Substitutions in a nanobody directed at an ABM domain-containing protein

The target was an ABM domain-containing protein from Bacillales.

Target sequence: MNKFGLYTKFTTHEGRRDELAGMLLEAAQGMASVEGCDVYAINIPDEDPTGVWVTEVWNDSSAHQASLSLEEAKSLIQKARPLIAGIEQIKLTTLGGKGI

Starting nanobody, numbered sequentially rather than by an antibody scheme: DVQLVESGGGLVQPGGSLRLSCAASGFTSSILAMSWFRQAPGKEREFIGAIILSYGMTYYADSEKGRFTISRDNSKNTLYLQMNSLRPEDTAVYYCAASKRYAEDPEAVVNYWGQGTLVTVSS

Predicted complex (target, then binder):
């Protein structure tokens, strides 16, 4: 069955990538208890010192939206905002694949 | 086609409050943020604040001192700007905007503008 996929690129201010990545890794640990989340991976590109990419797969967009209503998620994003110079997202229909 | 319609502007006395509304229609899943800007007579348009829709995260211009609050009603696809302790310097046309991305210069990434609503703060 098709699922909701999301690629998010955060662009940080110079020198702040690892700090943001650390915050997002902490959030990813909390995803273990979140129903409807199949993939929540934090990535840094090999050649972009300000980029942090998050790969997500959810049962549907409603499950994803419910996760953002959690107070922990809201608090984390507000704390991270000063590190973030840009955000881009690509919303996807995930057709399937290994690990899903 | 995204359309943004502001309302709630008008004449208010100094120290007063106003709540502006921005009704959005034609919204697509590609819209990342909604924002408020204002332009006083003879001045450049300035950013007030925004909400990142997928995260529910609000943020404000560094110059904002906590008198204005942005909120959203997801069920009605409506963005609000609550303005308190208004001063004559707040007199401006207030614009709602929507963007597909967030960037350090919020105006540079605006994809859609409303027509604006006039707020006049006068004794």
């Amino acid at each position: 069955m098709n699922k909701f996929g999301l690629y998010t690129k955060f662009t940080t201010h110079e020198g702040r990538r690892d700090e943001l990545a650390g915050m997002l890794l902490e959030a990813a640990q909390g995803m273990a208890s979140v129903e409807g989340c199949d993939v929540y991976a934090i990535n840094i590109p090999d050649e972009d010192p300000t980029g942090v990419w998050v790969t997500e797969v959810w049962n549907d967009s409603s499950a994803h939206q419910a996760s953002l209503s959690l107070e922990e998620a809201k608090s984390l994003i507000q704390k991270a905002r000063p590190l973030i110079a840009g955000i881009e997202q690509i919303k996807l229909t995930t057709l399937g694949g290994k690990g899903i | 086609d995204v359309q943004l319609v502001e309302s709630g502007g008008g004449l208010v006395q100094p120290g007063g409050s106003l709540r502006l509304s921005c009704a959005a229609s034609g919204f697509t899943s590609s819209i990342l943020a909604m924002s408020w800007f204002r332009q006083a007579p003879g001045k450049e348009r300035e950013f007030i604040g925004a909400i990142i829709l997928s995260y529910g995260m609000t943020y404000y211009a560094d110059s904002e001192k906590g008198r204005f609050t942005i909120s959203r009603d997801n069920s009605k696809n409506t963005l609000y700007l609550q303005m308190n302790s208004l001063r004559p310097e707040d007199t401006a046309v207030y614009y709602c905007a929507a963007s597909k991305r967030y960037a350090e210069d919020p105006e540079a990434v605006v994809n859609y503008w409303g027509q604006g609503t006039l707020v006049t703060v006068s004794s």

All structures and effects on binding were computed, not measured, and may be mistaken.

The first candidate, E107L, made no appreciable difference to predicted complex formation. Neither glutamate nor leucine at this CDR3 position kept in contact with the target, so the added hydrophobic surface apparently had no partner. The starting design remained the template, meaning the best design so far, on which the next candidate was built.

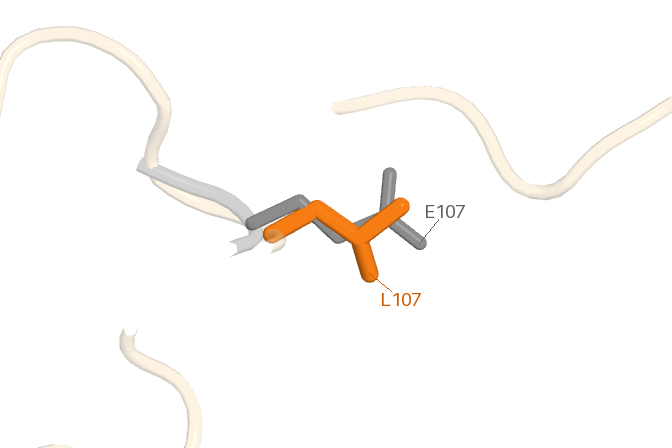
E107L, with the old side chain gray and the new one orange; target residues, blue in close-ups, are too distant to appear here. These views use one predicted model apiece and draw its polar contacts as dashes; the text follows the consensus of the predictions, so the two can differ.

With R101D, binding was predicted to worsen. Arg101 in CDR3 had rested against target Glu88, whereas aspartate only grazed target Ile87. Binder Glu104 lost its backbone hydrogen bond to target Ala85, and binder Tyr55 switched its hydrogen bond from target Gln89 to Thr8. Reversing the charge near a glutamate was a plausible cause.

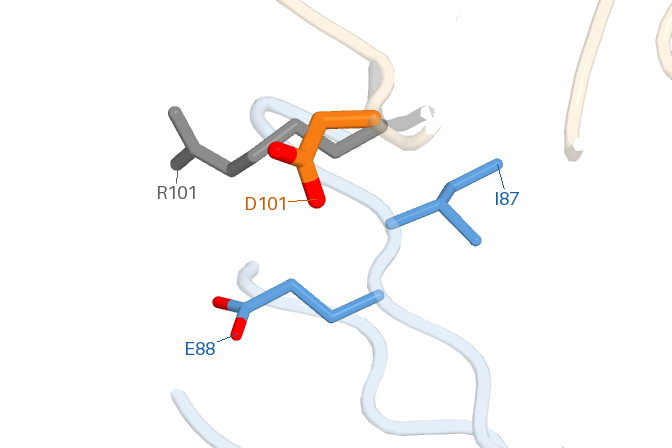
R101D beside target Ile87 and Glu88.

The Y55K variant was expected to bind far worse. Tyr55 in CDR2 had lain against target Phe10, Leu68, Ile77 and Ile87 while hydrogen-bonding to Gln89. With lysine, the nanobody could not be placed reliably, which suggested that a flexible, charged side chain was a poor replacement for an aromatic ring in this hydrophobic patch.

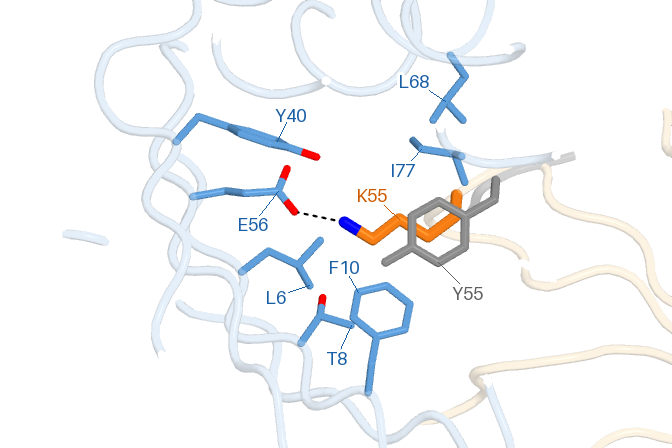
Y55K among target residues including Phe10, Leu68 and Ile77.

Computed against the template, L32H+S54I+Y102I+E104A was strongly negative for binding, and no dependable complex emerged. In the template, binder Leu32 touched target Ile87 and Gln89, and binder Ser54 hydrogen-bonded to that glutamine. Tyr102 and Glu104 of CDR3 paired their backbones with target Ile87 and Ala85, respectively. With all three loops altered, no single substitution could be blamed.

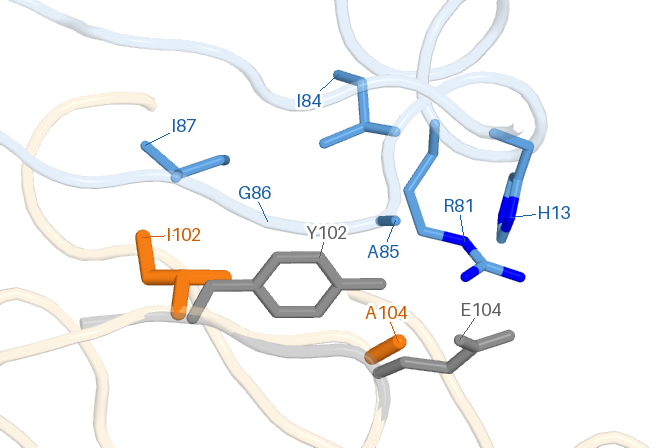
Y102I and E104A laid onto the earlier design's pose, near target His13, Arg81 and Ile84 to Ile87.

Y55R brought a large predicted loss in complex formation. As with lysine, the contacts of binder Tyr55 gave way to an uncertain binding arrangement. Arginine has a flat end group that donates hydrogen bonds, but its charge probably suited the patch around target Phe10 poorly.

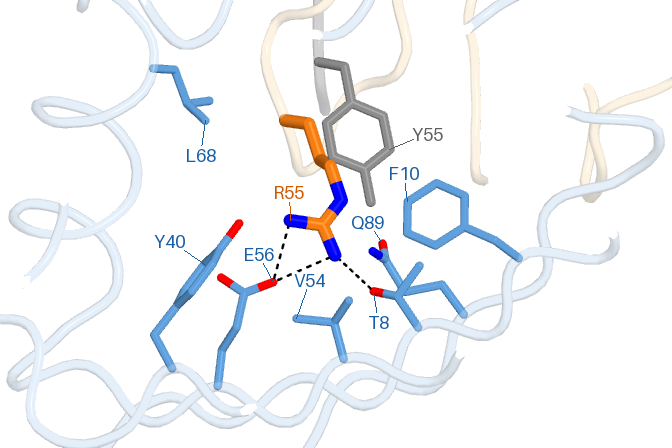
Y55R with target residues including Phe10, Glu56, Leu68 and Gln89.

With T28L, modelled binding improved, and this candidate became the template. Neither residue at this CDR1 position made lasting contact with the target, and the only change elsewhere was the loss of the backbone hydrogen bond between binder Glu104 and target Ala85. The contacts did not explain the gain.

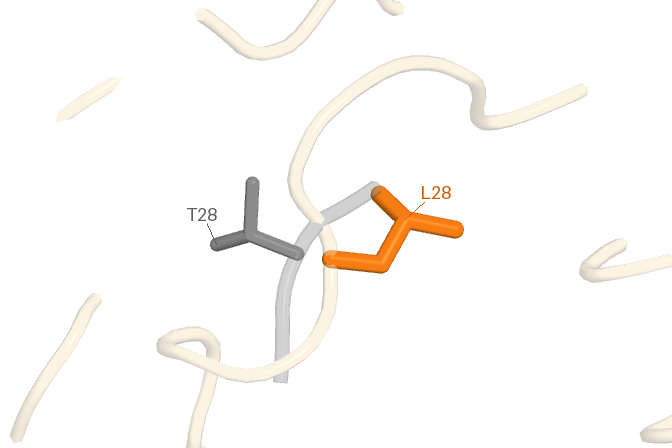
T28L, with no target residue near enough to be drawn.

The Y102W variant was predicted to bind better and was carried forward. Tryptophan kept the CDR3 backbone hydrogen bond with target Ile87 and the contacts with Ala85 and Gly86, but gave up tyrosine's packing against Ile84 and Ile87. Binder Met57 and Ile52, respectively, now met those isoleucines, and binder Tyr59 hydrogen-bonded to the backbone of target Arg81. The benefit may therefore have come from a closer fit of CDR2.

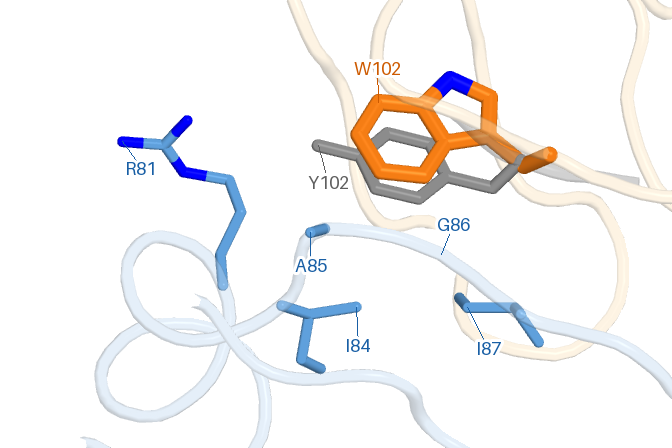
Y102W alongside target Arg81 and Ile84 to Ile87.

Relative to the new template, the computed effect of T58I was flat, and it was not kept. Threonine and isoleucine at this CDR2 position both only brushed target Arg81, probably too lightly for their polarity to matter.

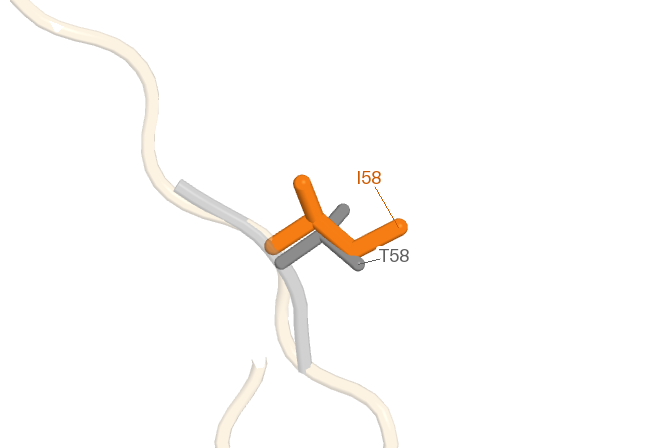
T58I, with no target residue within drawing range.

For Y55R+Y59F+R101H+W102Y, the predicted consequence was a large loss. Binder Arg55 formed a salt bridge with target Glu56 and a hydrogen bond with Thr8, but lacked tyrosine's hydrophobic contacts. Binder Phe59, having no hydroxyl, lost the bond to the target Arg81 backbone while reaching Ile84 and Ile87. In CDR3, His101 still met target Glu88 and Tyr102 kept its backbone pairing. Y55R had been very damaging alone and was the likeliest cause, despite its new polar contacts.

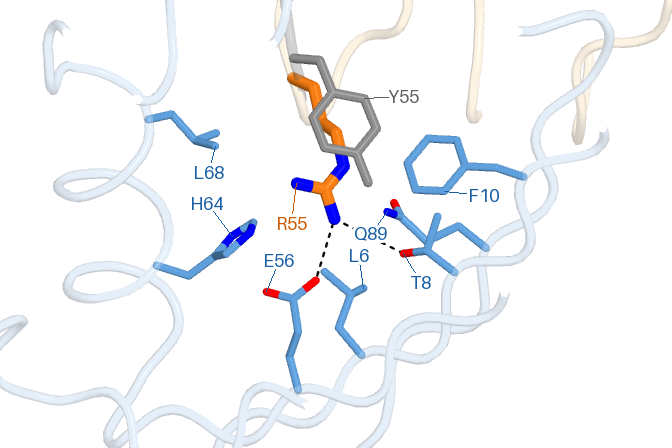
Y55R surrounded by target residues including Thr8, Phe10 and Glu56.

Binding was expected to weaken with M57W. Met57 in CDR2 had touched target Ile77, Arg81 and Ile84; tryptophan left Arg81 and extended to Phe10 and Ile87. Binder Tyr55 exchanged target Ile77 and Ile87 for Thr8 and His64, and binder Ser29 lost its backbone hydrogen bond to target Lys91. The bulky ring seemed to compete with Tyr55 for the same patch.

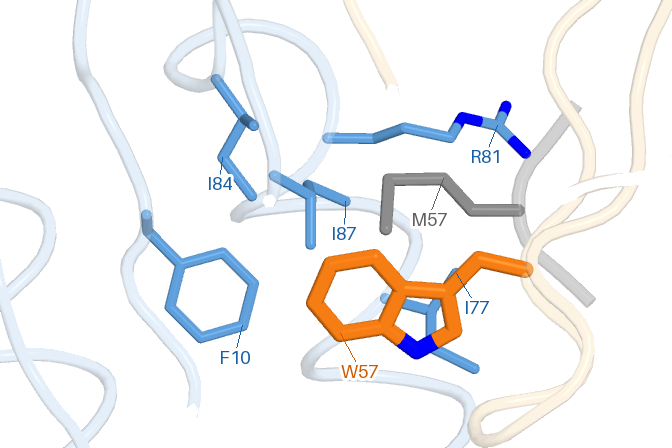
M57W with target Phe10, Ile77, Arg81, Ile84 and Ile87.

The L32V variant was modelled as binding about as well as the template, which stayed in place. The shorter CDR1 side chain still reached target Ile87 and Gln89. Binder Ser54 and Tyr55 gained hydrogen bonds to target Gln89 and Glu56, respectively, perhaps offsetting the loss of binder Ser29's bond and of Tyr55's contacts with target Leu68 and Ile77.

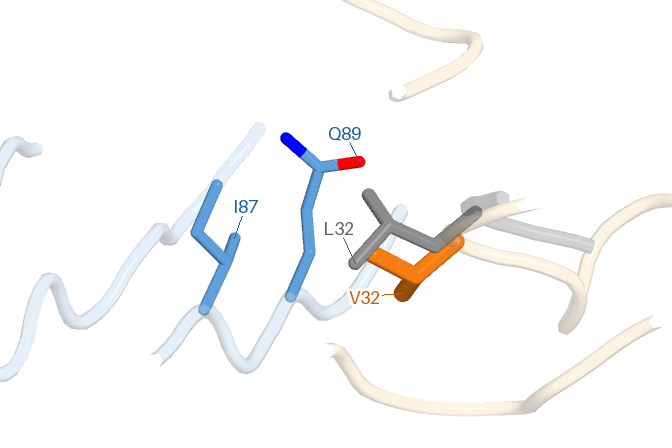
L32V next to target Ile87 and Gln89.

A103S was computed to be neutral for binding and was not adopted. Both small CDR3 residues merely skimmed target Ala85 and Gly86, and the added hydroxyl found no hydrogen-bond partner on the target.

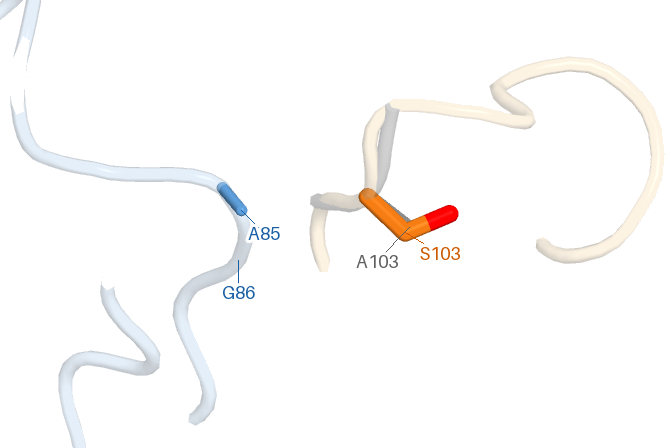
A103S near target Ala85 and Gly86.

W102S led to a predicted loss in complex formation. Serine preserved the backbone pairing with target Ile87 and added a hydrogen bond to that backbone, but no longer covered Ala85 and Gly86. Binder Tyr59 also lost its hold on target Arg81. The extra polar bond apparently could not replace the surface of an aromatic ring.

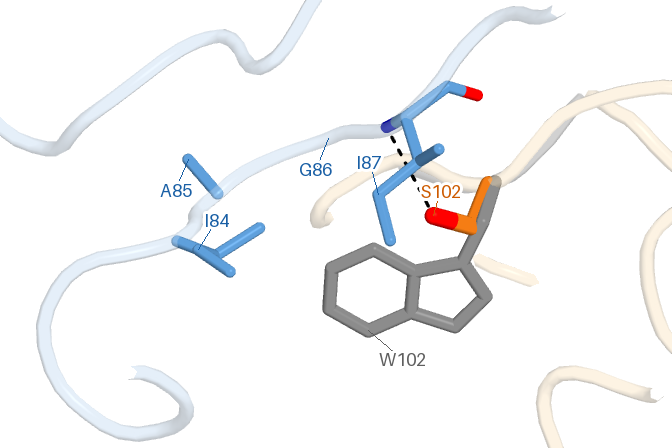
W102S beside target Ile84, Ala85, Gly86 and Ile87.

With T58I+R101E+W102Y+A103S, predicted binding worsened. Binder Glu101 placed a negative charge close to target Glu88, while Ile58 and Ser103 of the binder stayed peripheral. Tyr102 regained its original contacts, and the CDR2 contacts that had accompanied tryptophan disappeared. Charge repulsion was consistent with the R101D result, although R101E was not tested alone.

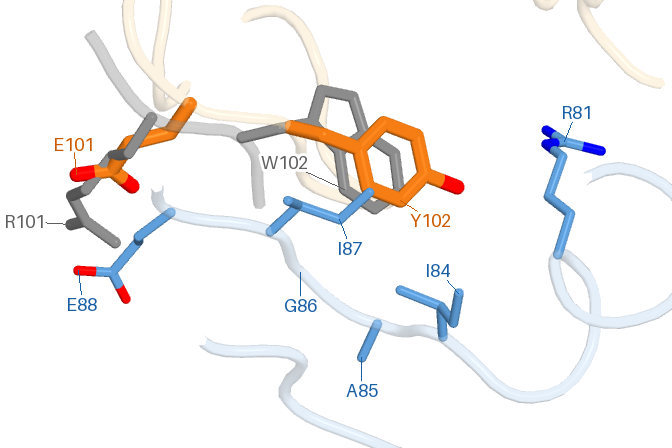
W102Y and R101E with target Arg81 and Ile84 to Glu88.

The R101T variant was expected to bind about equally well, and the template kept arginine. Uncharged threonine still lay against target Glu88. This suggested that a positive charge at binder position 101 was dispensable and that avoiding a negative one mattered more.

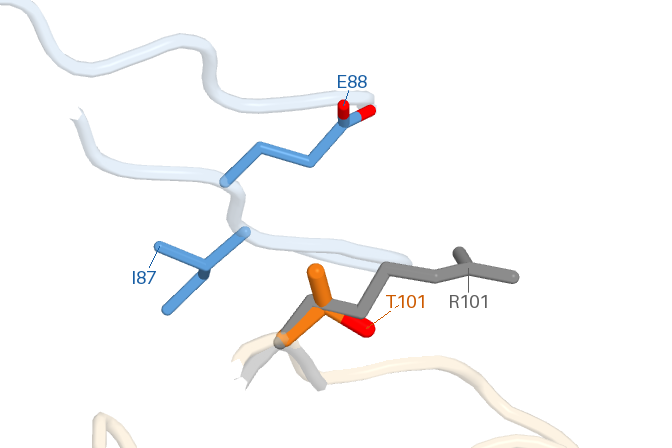
R101T beside target Ile87 and Glu88.

Compared with the template, I52F+R101M+W102N+E104Q was computed to be strongly unfavorable, with no trustworthy placement on the target. It altered binder Ile52, which had touched target Ile87, together with the CDR3 residues lining target Ala85 to Glu88. Among these, Glu104 had hydrogen-bonded to target His13 and was again paired with the Ala85 backbone in the template. The individual effects could not be separated.

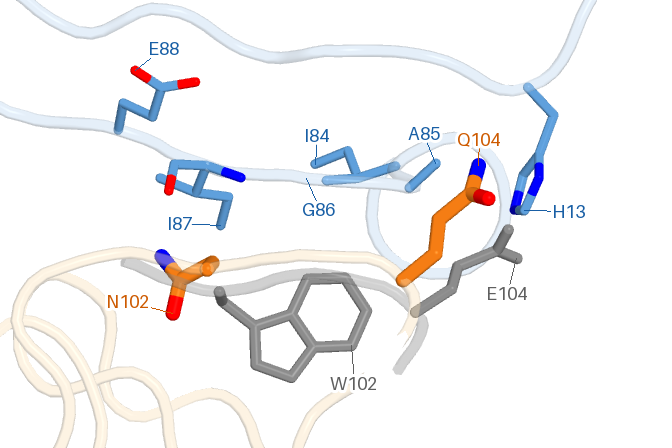
W102N and E104Q superimposed on the earlier design's pose, with target His13 and Ile84 to Glu88.

Y55M+T58W+W102M+E104H produced a modelled loss in complex formation. Binder Met55 retained target Phe10 and Ile87, but not Leu68, Ile77 or the Gln89 hydrogen bond. In CDR3, Met102 and His104 maintained the backbone pairing, though contact with target His13 vanished. Binder Trp58 engaged target Gln78. The loss was milder than in candidates with a charged residue 55, possibly because methionine preserved some hydrophobic contact.

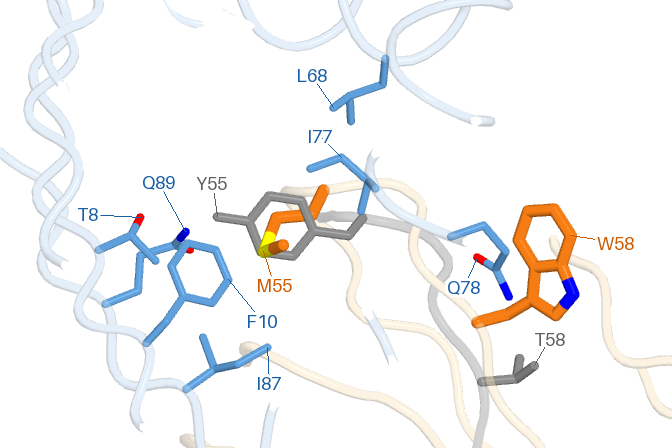
Y55M and T58W with target residues including Phe10, Gln78 and Ile87.

With T58I+W102Y+A103S+P106M, binding was predicted to improve, and the candidate became the template. Binder Tyr102 kept the backbone pairing and lay along target Ala85, Gly86 and Ile87. Binder Ile58 and Ser103 made only marginal contact, and CDR3 position 106 had no persistent contact before or after. The earlier candidate with R101E in place of P106M had fared worse, pointing to the retained arginine, the new methionine or both. P106M was never isolated, and the contacts did not account for the gain.

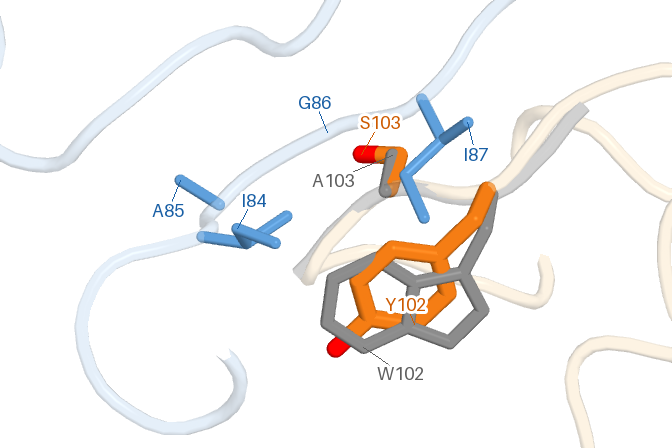
W102Y and A103S alongside target Ile84 to Ile87.

This last candidate was the best overall. It differed from the start by T28L+T58I+A103S+P106M, position 102 having returned to tyrosine. It was predicted to bind far better than the starting nanobody, with a confidently modelled interface.

Final sequence: DVQLVESGGGLVQPGGSLRLSCAASGFLSSILAMSWFRQAPGKEREFIGAIILSYGMIYYADSEKGRFTISRDNSKNTLYLQMNSLRPEDTAVYYCAASKRYSEDMEAVVNYWGQGTLVTVSS

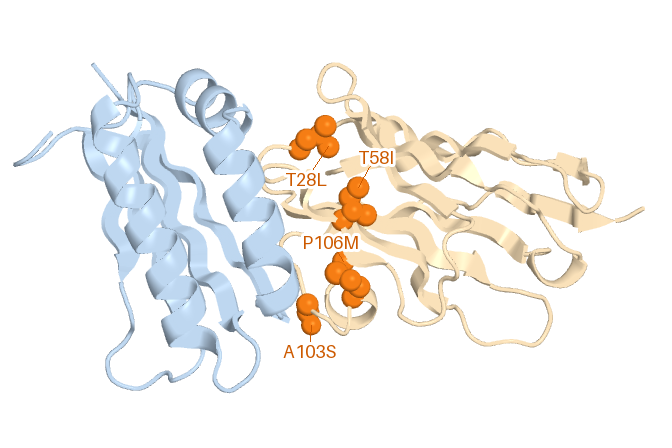
The final complex, with the target pale blue, the binder pale orange and side chains that differ from the start as orange spheres.

Overall, the predictions favored a binder that covered the target's hydrophobic patch with CDR2 and paired CDR3 with the strand at target Ala85 to Ile87. Binder position 55 was best served by tyrosine, which met target Phe10, Leu68, Ile77 and Ile87 and hydrogen-bonded to Gln89. Flexible methionine was preferred at binder position 57, and an aromatic residue at 102, either tyrosine or tryptophan depending on the accompanying substitutions. Leucine or valine suited position 32, and arginine or threonine position 101. Binder Ser29, Ile52, Tyr59 and Glu104 supplied supporting contacts with target Lys91, Ile87, Arg81 and His13, respectively, although none was varied alone.

The predictions disfavored a positive charge at binder position 55, tryptophan at 57, serine at 102 and an acidic residue at 101 facing target Glu88. New polar bonds did not rescue candidates that gave up the aromatic ring at 55 or 102. The favored design also carried Leu28 and Met106, so positions without direct target contact appeared worth exploring once the central contacts were preserved.